# Redesigning a nanobody against a fungal inhibitor I9 domain

The target was an inhibitor I9 domain-containing protein from *Rhizoctonia solani*, possibly a single domain of it.

Target sequence: MQPACVSITKAEDKPIADSYLVKLKEGADVEGHLDWIQGQSRKYTGTLYKCKVEYRYENIRGYAAYLSGPALDELTKRDDVQAIYENCEVEPETTE

The site combined strands bearing L21, Y55 and Y85 with loops that included Y57 to I60 and the acidic stretch from N87 to E93. The binder was a nanobody of 124 residues, numbered sequentially along its chain.

Starting binder: QVQLVESGGSLVQPGGSLRLSCAASGRTSSVLTMGWFRQAPGKEREFVAAIIVVLGATNYADSAKGRFTLSRDNTKNTVYLQMNSLKPDDTAVYYCAASRSNSLSTDGYRYAYWGQGTQVTVSS

Backbone model:
Amino acid sequence: MQPACVSITKAEDKPIADSYLVKLKEGADVEGHLDWIQGQSRKYTGTLYKCKVEYRYENIRGYAAYLSGPALDELTKRDDVQAIYENCEVEPETTE
Amino acid sequence: QVQLVESGGSLVQPGGSLRLSCAASGRTSSVLTMGWFRQAPGKEREFVAAIIVVLGATNYADSAKGRFTLSRDNTKNTVYLQMNSLKPDDTAVYYCAASRSNSLSTDGYRYAYWGQGTQVTVSS
Repeated sequence: MQPACVSITKAEDKPIADSYLVKLKEGADVEGHLDWIQGQSRKYTGTLYKCKVEYRYENIRGYAAYLSGPALDELTKRDDVQAIYENCEVEPETTE
Repeated sequence: QVQLVESGGSLVQPGGSLRLSCAASGRTSSVLTMGWFRQAPGKEREFVAAIIVVLGATNYADSAKGRFTLSRDNTKNTVYLQMNSLKPDDTAVYYCAASRSNSLSTDGYRYAYWGQGTQVTVSS
């Protein structure tokens, strides 16, 4: 039995297009995961699909990345991913 | 629409420890990053530490690394700054700040919400 795909937690406000925060499970091989992502990036070179790590967070098992289409789909299927969140930036409340 | 309330500031001896708390209330969905800044008498306000609420990623000023630990309690919209091995140079008013983005910025002008501050004094 394969585990279910990791669901993506939606942003409450304006999500940044194709930008996600990814957290890996405790004990995950972070460097191996990031190597896998780089391999995925090369697979989609020349296409419209995004697969690019934007930031890596040194003291946790997490990163921010641009991911779309099949790259995102494959990420949701990995057994080392704990959670995926839509990245966002809440706009200022200038009128209130 | 977001209120930040700091607590825990006190007088401690050099080498001592102290734990600061910052509780967020109001429209907390606007709070994506929380952090701490400090201002010593006669000095500019400086960055201490910040945490991305949903991810738990942290950034620390060089002066804080290895001595201070920032953590959060998701169920209470509260962050904690554990300060160990305190030095007289750590004497300052400590301010909690919150940002509307998932960025660990060290620049105070990028933080939309601020607390009133809590005094920490390290003196023998």

All structures and effects on binding here were computed predictions, not measurements. Each candidate was made from, and compared with, the best design so far, called the parent. Replacements always refer to the binder, whose binding loops are CDR1, CDR2 and CDR3.

## V to A at position 54, S to T at 101, N to L at 102, L to R at 104

Bearing these replacements, the binder was predicted to bind less strongly. It could not be placed reliably. In the parent, V54 and L104 had rested against target Y85 and Y57, S101 against target E89, and N102 had hydrogen-bonded to target N87. Shrinking one nonpolar side chain and charging another may have weakened the aromatic contacts.

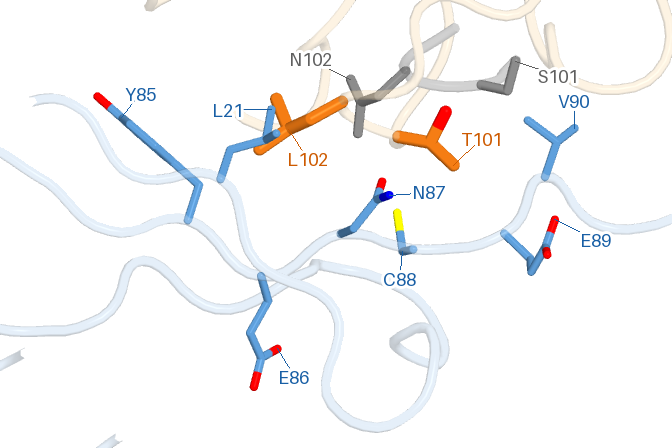
N to L at 102 and S to T at 101 near target L21, N87 and E89, with old side chains gray, new ones orange and the target blue. Dashes in these pictures mark polar contacts in a single prediction; only those that persist from model to model count as bonds in the text.

## V to I at position 31, L to K at 32, Y to W at 111

This set was predicted to reduce affinity. No dependable complex emerged. Of the three original residues, only L32 in CDR1 had steadily touched the target, at C88 and V90.

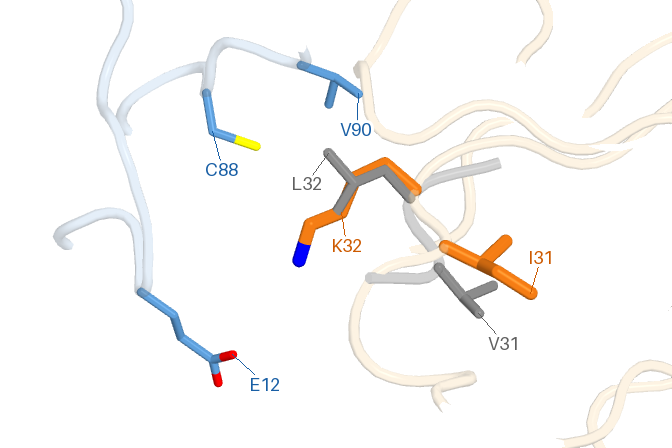
L to K at 32 and V to I at 31, with target C88 and V90.

## R to N at position 27, G to S at 56, T to N at 58, S to D at 101

Here the binder ended up binding worse in the prediction. Its position became uncertain. Asparagine could not reproduce the salt bridge from R27 to target E93, and aspartate at 101 would have put a negative charge beside target E89. Both plausibly hurt on this acidic surface.

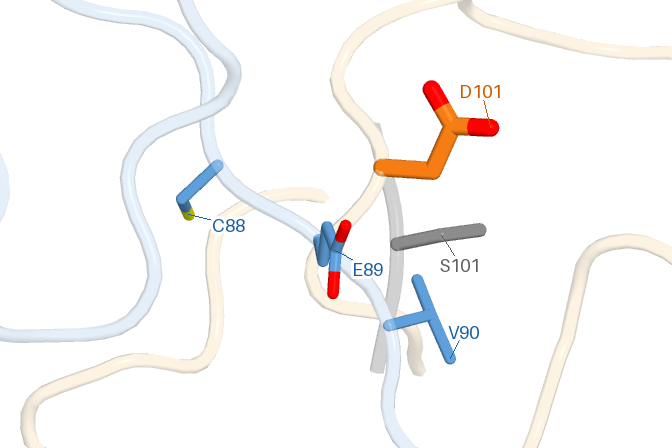
S to D at 101, with target C88, E89 and V90.

## V to I at position 31, L to K at 32

In predicted binding, this candidate roughly matched the parent. I31 made no steady contact, and K32 retained target C88 but not V90. Elsewhere, the salt bridge to target E93 disappeared and G56 gained a backbone hydrogen bond to target N59.

The same pair had fared worse alongside W111, implicating that tryptophan, although the contacts did not explain why.

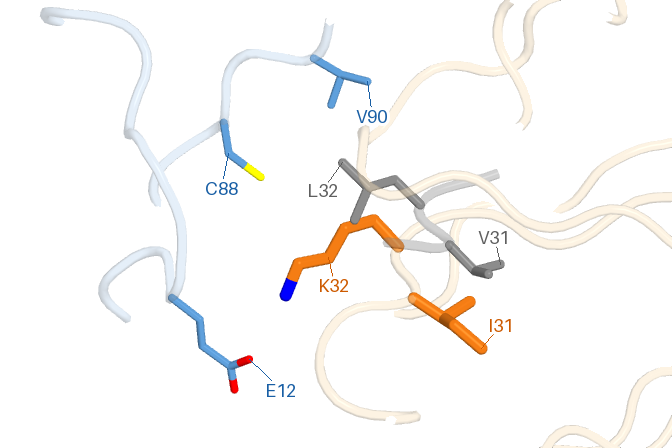
L to K at 32 and V to I at 31 beside target E12, C88 and V90.

## N to R at position 59, L to S at 104

Predicted binding improved, and this candidate became the parent. In CDR2, the long R59 side chain lay against target Y55, where asparagine had made no steady contact. In CDR3, S104 exchanged leucine's packing on target Y57 for a hydrogen bond to it.

Binder R100 also gained a salt bridge to target E89, while V54 left target Y85. The benefit could not be assigned to either replacement alone.

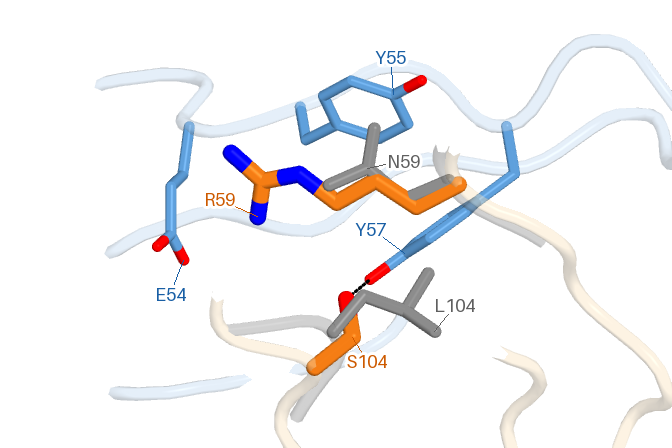
L to S at 104 and N to R at 59 near target Y55 and Y57, with the old binder laid onto the new pose.

## R to K at position 100, S to L at 101, N to R at 102

With these replacements, predicted binding fell sharply. No reliable arrangement was found. The original CDR3 segment had run along target N87 to P92, pairing backbone to backbone with target C88 and V90. Lysine preserved the charge of R100, but its altered shape and bulkier neighbors may have disturbed that pairing.

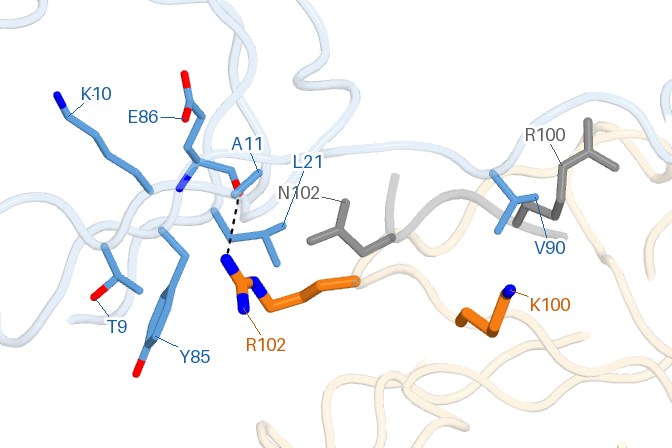
N to R at 102 and R to K at 100, with target L21, Y85 and V90.

## R to N at position 59, S to A at 101, S to K at 103, S to L at 104

This binder was predicted to bind with about the same strength, so the parent stayed. N59 gave up target Y55, A101 lacked serine's hydrogen bond to target C88, and K103 only grazed target Y55. The salt bridge to target E89 also went. Renewed packing, by L104 and L55 on target Y57 and by V54 on target Y85, may have compensated.

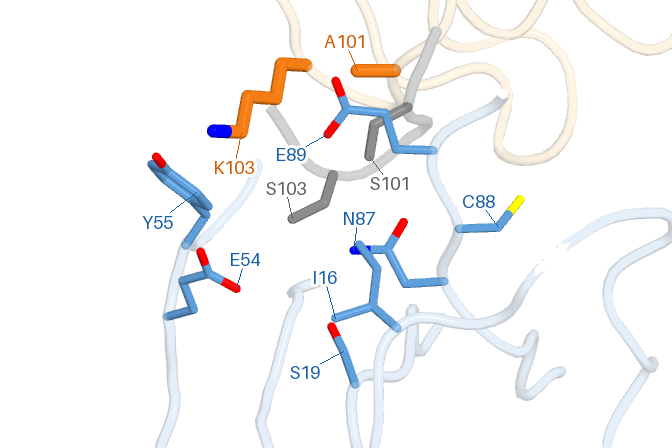
S to A at 101 and S to K at 103, with target Y55, N87, C88 and E89.

## L to A at position 55, R to N at 59

This pair was predicted to reduce affinity greatly. The binder had no well-defined placement. L55 had covered target L21 and Y85, a hydrophobic patch that alanine was probably too short to reach. Since the preceding candidate had tolerated N59, suspicion fell on the alanine, though it was not tested alone.

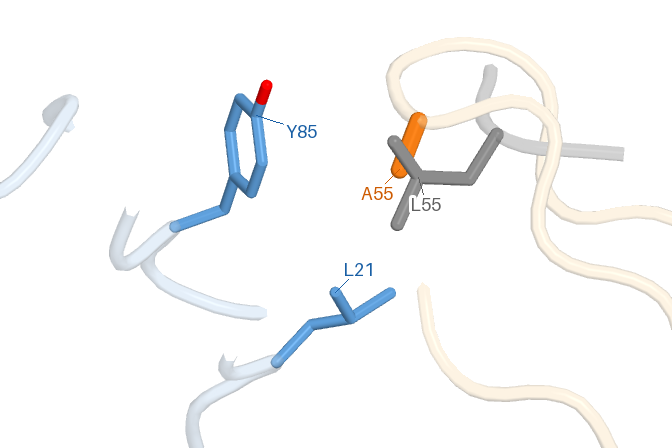
L to A at 55, with target L21 and Y85.

## V to I at position 31, L to G at 32, V to L at 53, R to N at 59

The binder ended up with far worse predicted binding. The complex could not be modelled confidently. Glycine removed the side chain that had touched target V90 and may have loosened CDR1, while asparagine replaced the arginine lying on target Y55. Binder positions 31 and 53 had made no steady contacts.

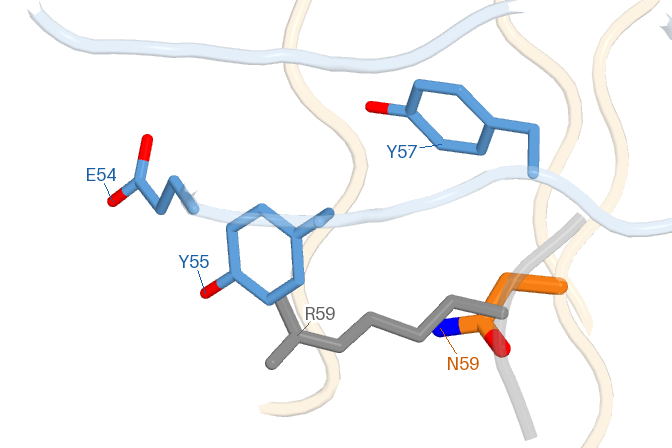
R to N at 59, with target E54, Y55 and Y57.

## L to K at position 32, V to F at 54, L to I at 55, S to L at 104

This candidate outperformed the parent in predicted binding and succeeded it. K32 kept the contact with target V90 and added a salt bridge to target D13, suiting a side chain with a nonpolar stem and charged tip. F54 reached target Y85, which valine had no longer touched.

Binder I55 lay against target Y57, while L104 packed on target Y55 and Y57 and hydrogen-bonded to Y55 through the backbone. Fuller coverage of the tyrosines probably contributed.

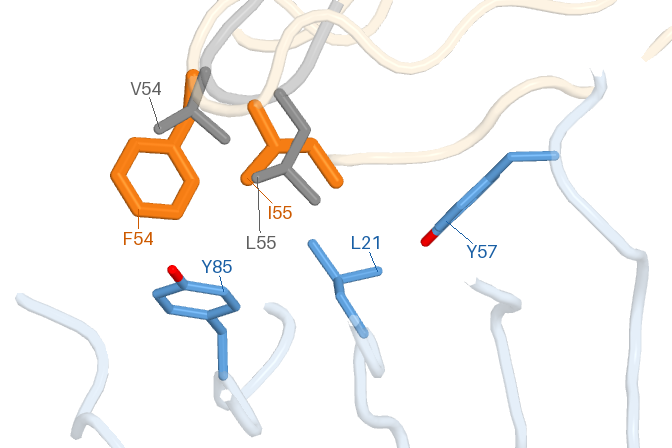
L to I at 55 and V to F at 54, with target L21, Y57 and Y85.

## S to I at position 29, K to G at 32, I to Y at 55, S to N at 103

Predicted binding worsened considerably. No trustworthy placement remained. Glycine could not form the salt bridge to target D13, and tyrosine may have been too bulky where I55 had met target Y57. The two serines had only brushed the target.

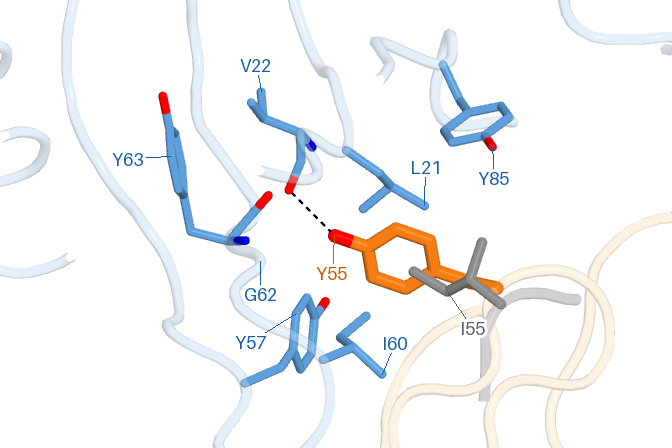
I to Y at 55, with target L21, Y57, I60 and Y85.

## R to S at position 27, S to Y at 105

With this pair, predicted binding rose greatly, giving a new parent. S27 made a hydrogen bond to target E93 in place of arginine's salt bridge, and position 105 made no steady contact before or after.

Those contacts did not explain the gain. Elsewhere, I52 picked up target L21 and Y57, and S103 hydrogen-bonded to target N87, so Y105 may have acted indirectly by shaping CDR3.

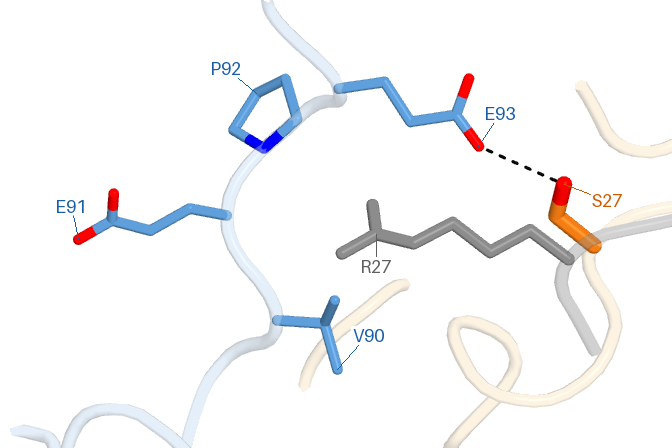
R to S at 27, with target E91, P92 and E93.

## S to R at position 27, I to L at 55, T to G at 58

Bearing these replacements, the binder was predicted to bind more strongly and became the parent. R27 recovered its salt bridge to target E93 and its hydrogen bond to the backbone of target E91. L55 added target I60 to isoleucine's contacts with target L21 and Y85.

G58 shed threonine's side-chain contacts with target N59 but kept the backbone hydrogen bonds to target E58 and N59. That an improved design had R27 again suggested Y105 lay behind the previous gain.

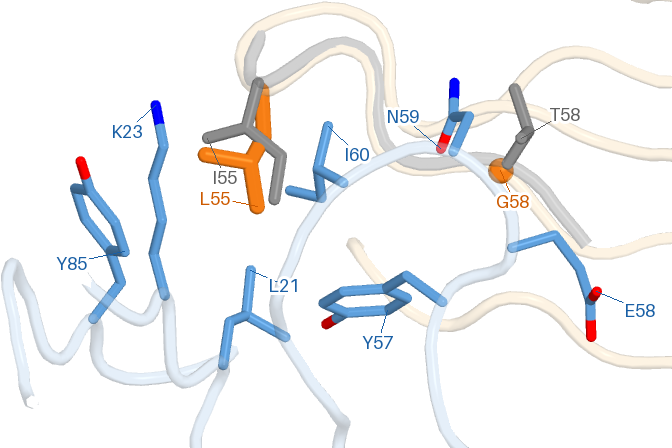
I to L at 55 and T to G at 58, with target L21, E58, N59, I60 and Y85.

## N to Y at position 102, S to T at 103

This pair was predicted to be about neutral for affinity and was not kept. Y102 packed against target L21, N87 and C88 but lacked asparagine's backbone pairing with C88, perhaps an even trade. T103 preserved the hydrogen bond to target N87, as expected of another small hydroxyl side chain.

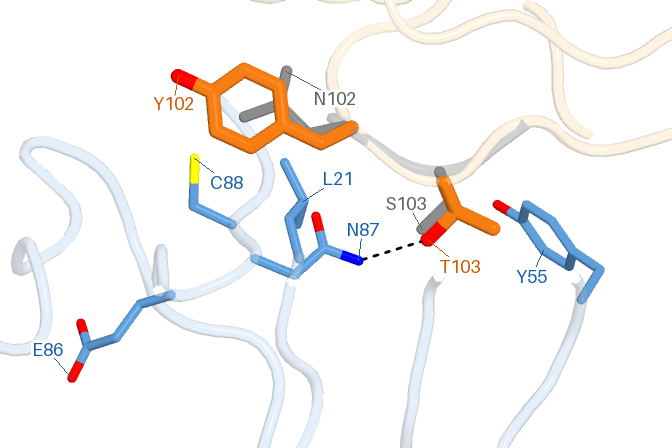
N to Y at 102 and S to T at 103, with target L21, N87 and C88.

## K to G at position 32, V to L at 53, R to N at 59, R to G at 100

The binder ended up binding far worse in the prediction. G32 lost target D13 and V90, and G100 kept only its backbone pairing with target V90, losing target E89 and P92. Binder N59 shifted from target Y55 to E58, and L53 made no steady contact. Removing three positive charges probably suited this acidic site poorly.

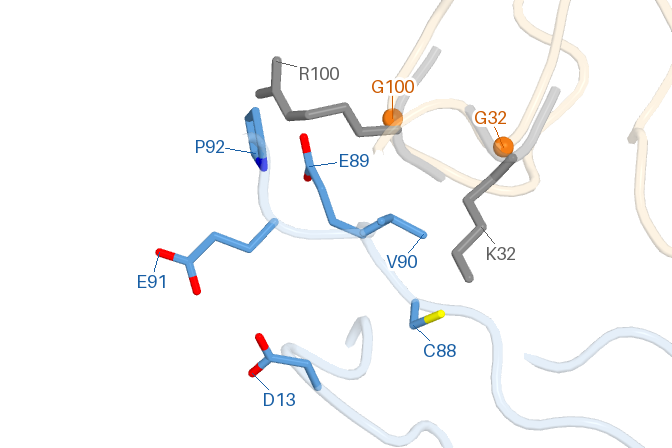
R to G at 100 and K to G at 32, with target D13, E89, V90 and P92.

## R to K at position 100, L to W at 104

In predicted binding, this candidate fell far below the parent. Its placement was unresolved. Lysine may have been unable to match arginine's combined hold on target E89, V90 and P92, and tryptophan may have crowded target Y55 and Y57, where leucine had fitted.

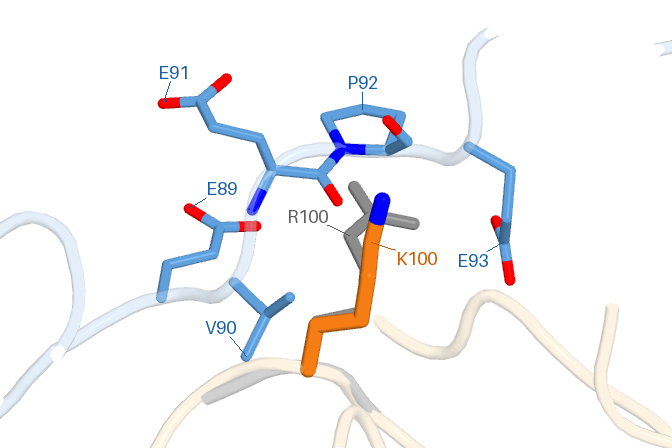
R to K at 100 near target E89, V90 and P92, with the variant laid onto the earlier design's pose.

## R to K at position 27, L to Y at 104

Predicted binding worsened markedly. Again, no dependable complex formed. K27 kept a positive charge for target E93, and even serine had been tolerated there. The likelier difficulty was therefore another large ring against target Y55 and Y57.

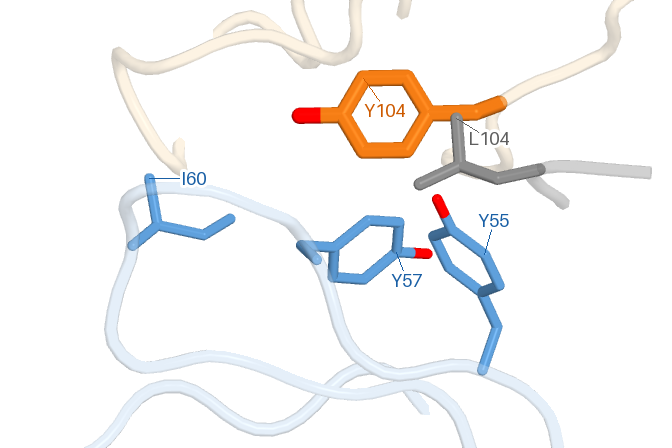
L to Y at 104, with target Y55, Y57 and I60.

## R to W at position 59, R to L at 100

With these replacements, predicted binding dropped steeply. The binder could not be positioned with confidence. Leucine offered no charge for target E89, and rigid tryptophan may not have settled on target Y55 as flexible arginine had.

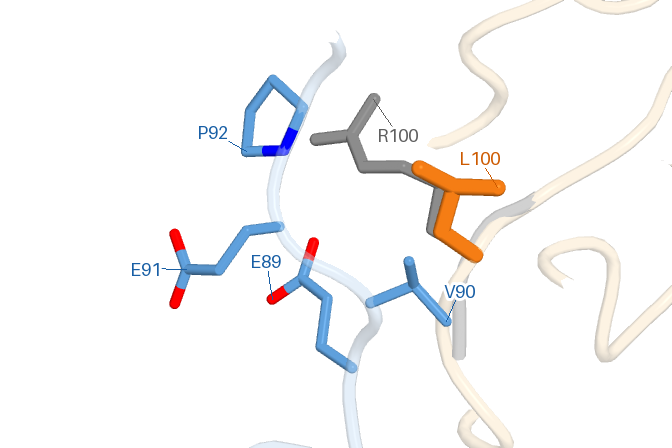
R to L at 100 near target E89, V90 and P92, with the variant laid onto the earlier design's pose.

## F to R at position 54, G to T at 58, R to N at 59, Y to S at 105

This binder was predicted to bind much less strongly. Its placement was uncertain. Arginine put a charge where F54 had covered target L21 and Y85, probably an unfavorable exchange. The other replacements restored starting residues, removing the arginine on target Y55 and any indirect support from Y105.

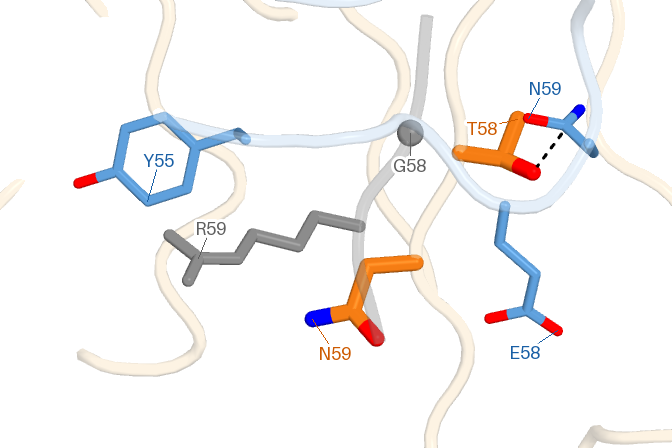
G to T at 58 and R to N at 59, with target Y55, E58 and N59.

## The best design and what the target favored

The best design came from the candidate that introduced G58. It differed from the start in carrying K32, F54, G58, R59 and Y105, and was predicted to bind far better, with a confidently modelled interface.

Final binder: QVQLVESGGSLVQPGGSLRLSCAASGRTSSVKTMGWFRQAPGKEREFVAAIIVFLGAGRYADSAKGRFTLSRDNTKNTVYLQMNSLKPDDTAVYYCAASRSNSLYTDGYRYAYWGQGTQVTVSS

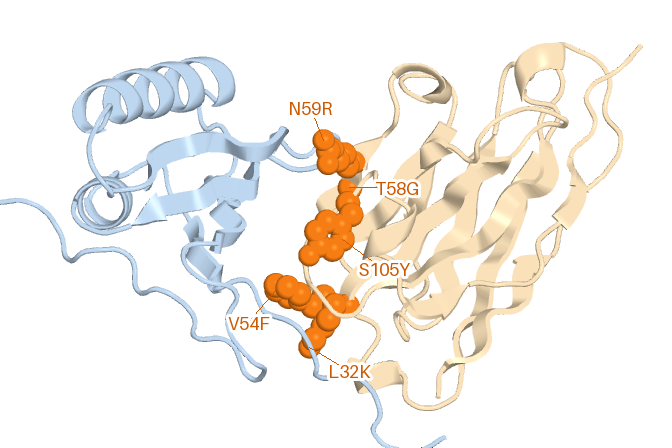
The whole final complex, with the target pale blue, the binder pale orange and side chains that differ from the start as orange spheres.

The predictions favored positive side chains facing the target's acidic loops: binder R100 at target E89, K32 at target D13 and, less strictly, R27 at target E93. They also favored nonpolar cover, with binder F54 and L55 on target L21 and Y85, and L104 on target Y55 and Y57, supplemented by R59 on target Y55. Backbone hydrogen bonds from binder positions 58, 100 and 102 aligned the loops, and Y105 appeared useful without steady contact.

Although replacements were never tested singly, the predictions argued against replacing R100, even with lysine. They also disfavored candidates with glycine at binder position 32, arginine or alanine at 54, alanine or tyrosine at 55, aspartate at 101, or a large ring at 104.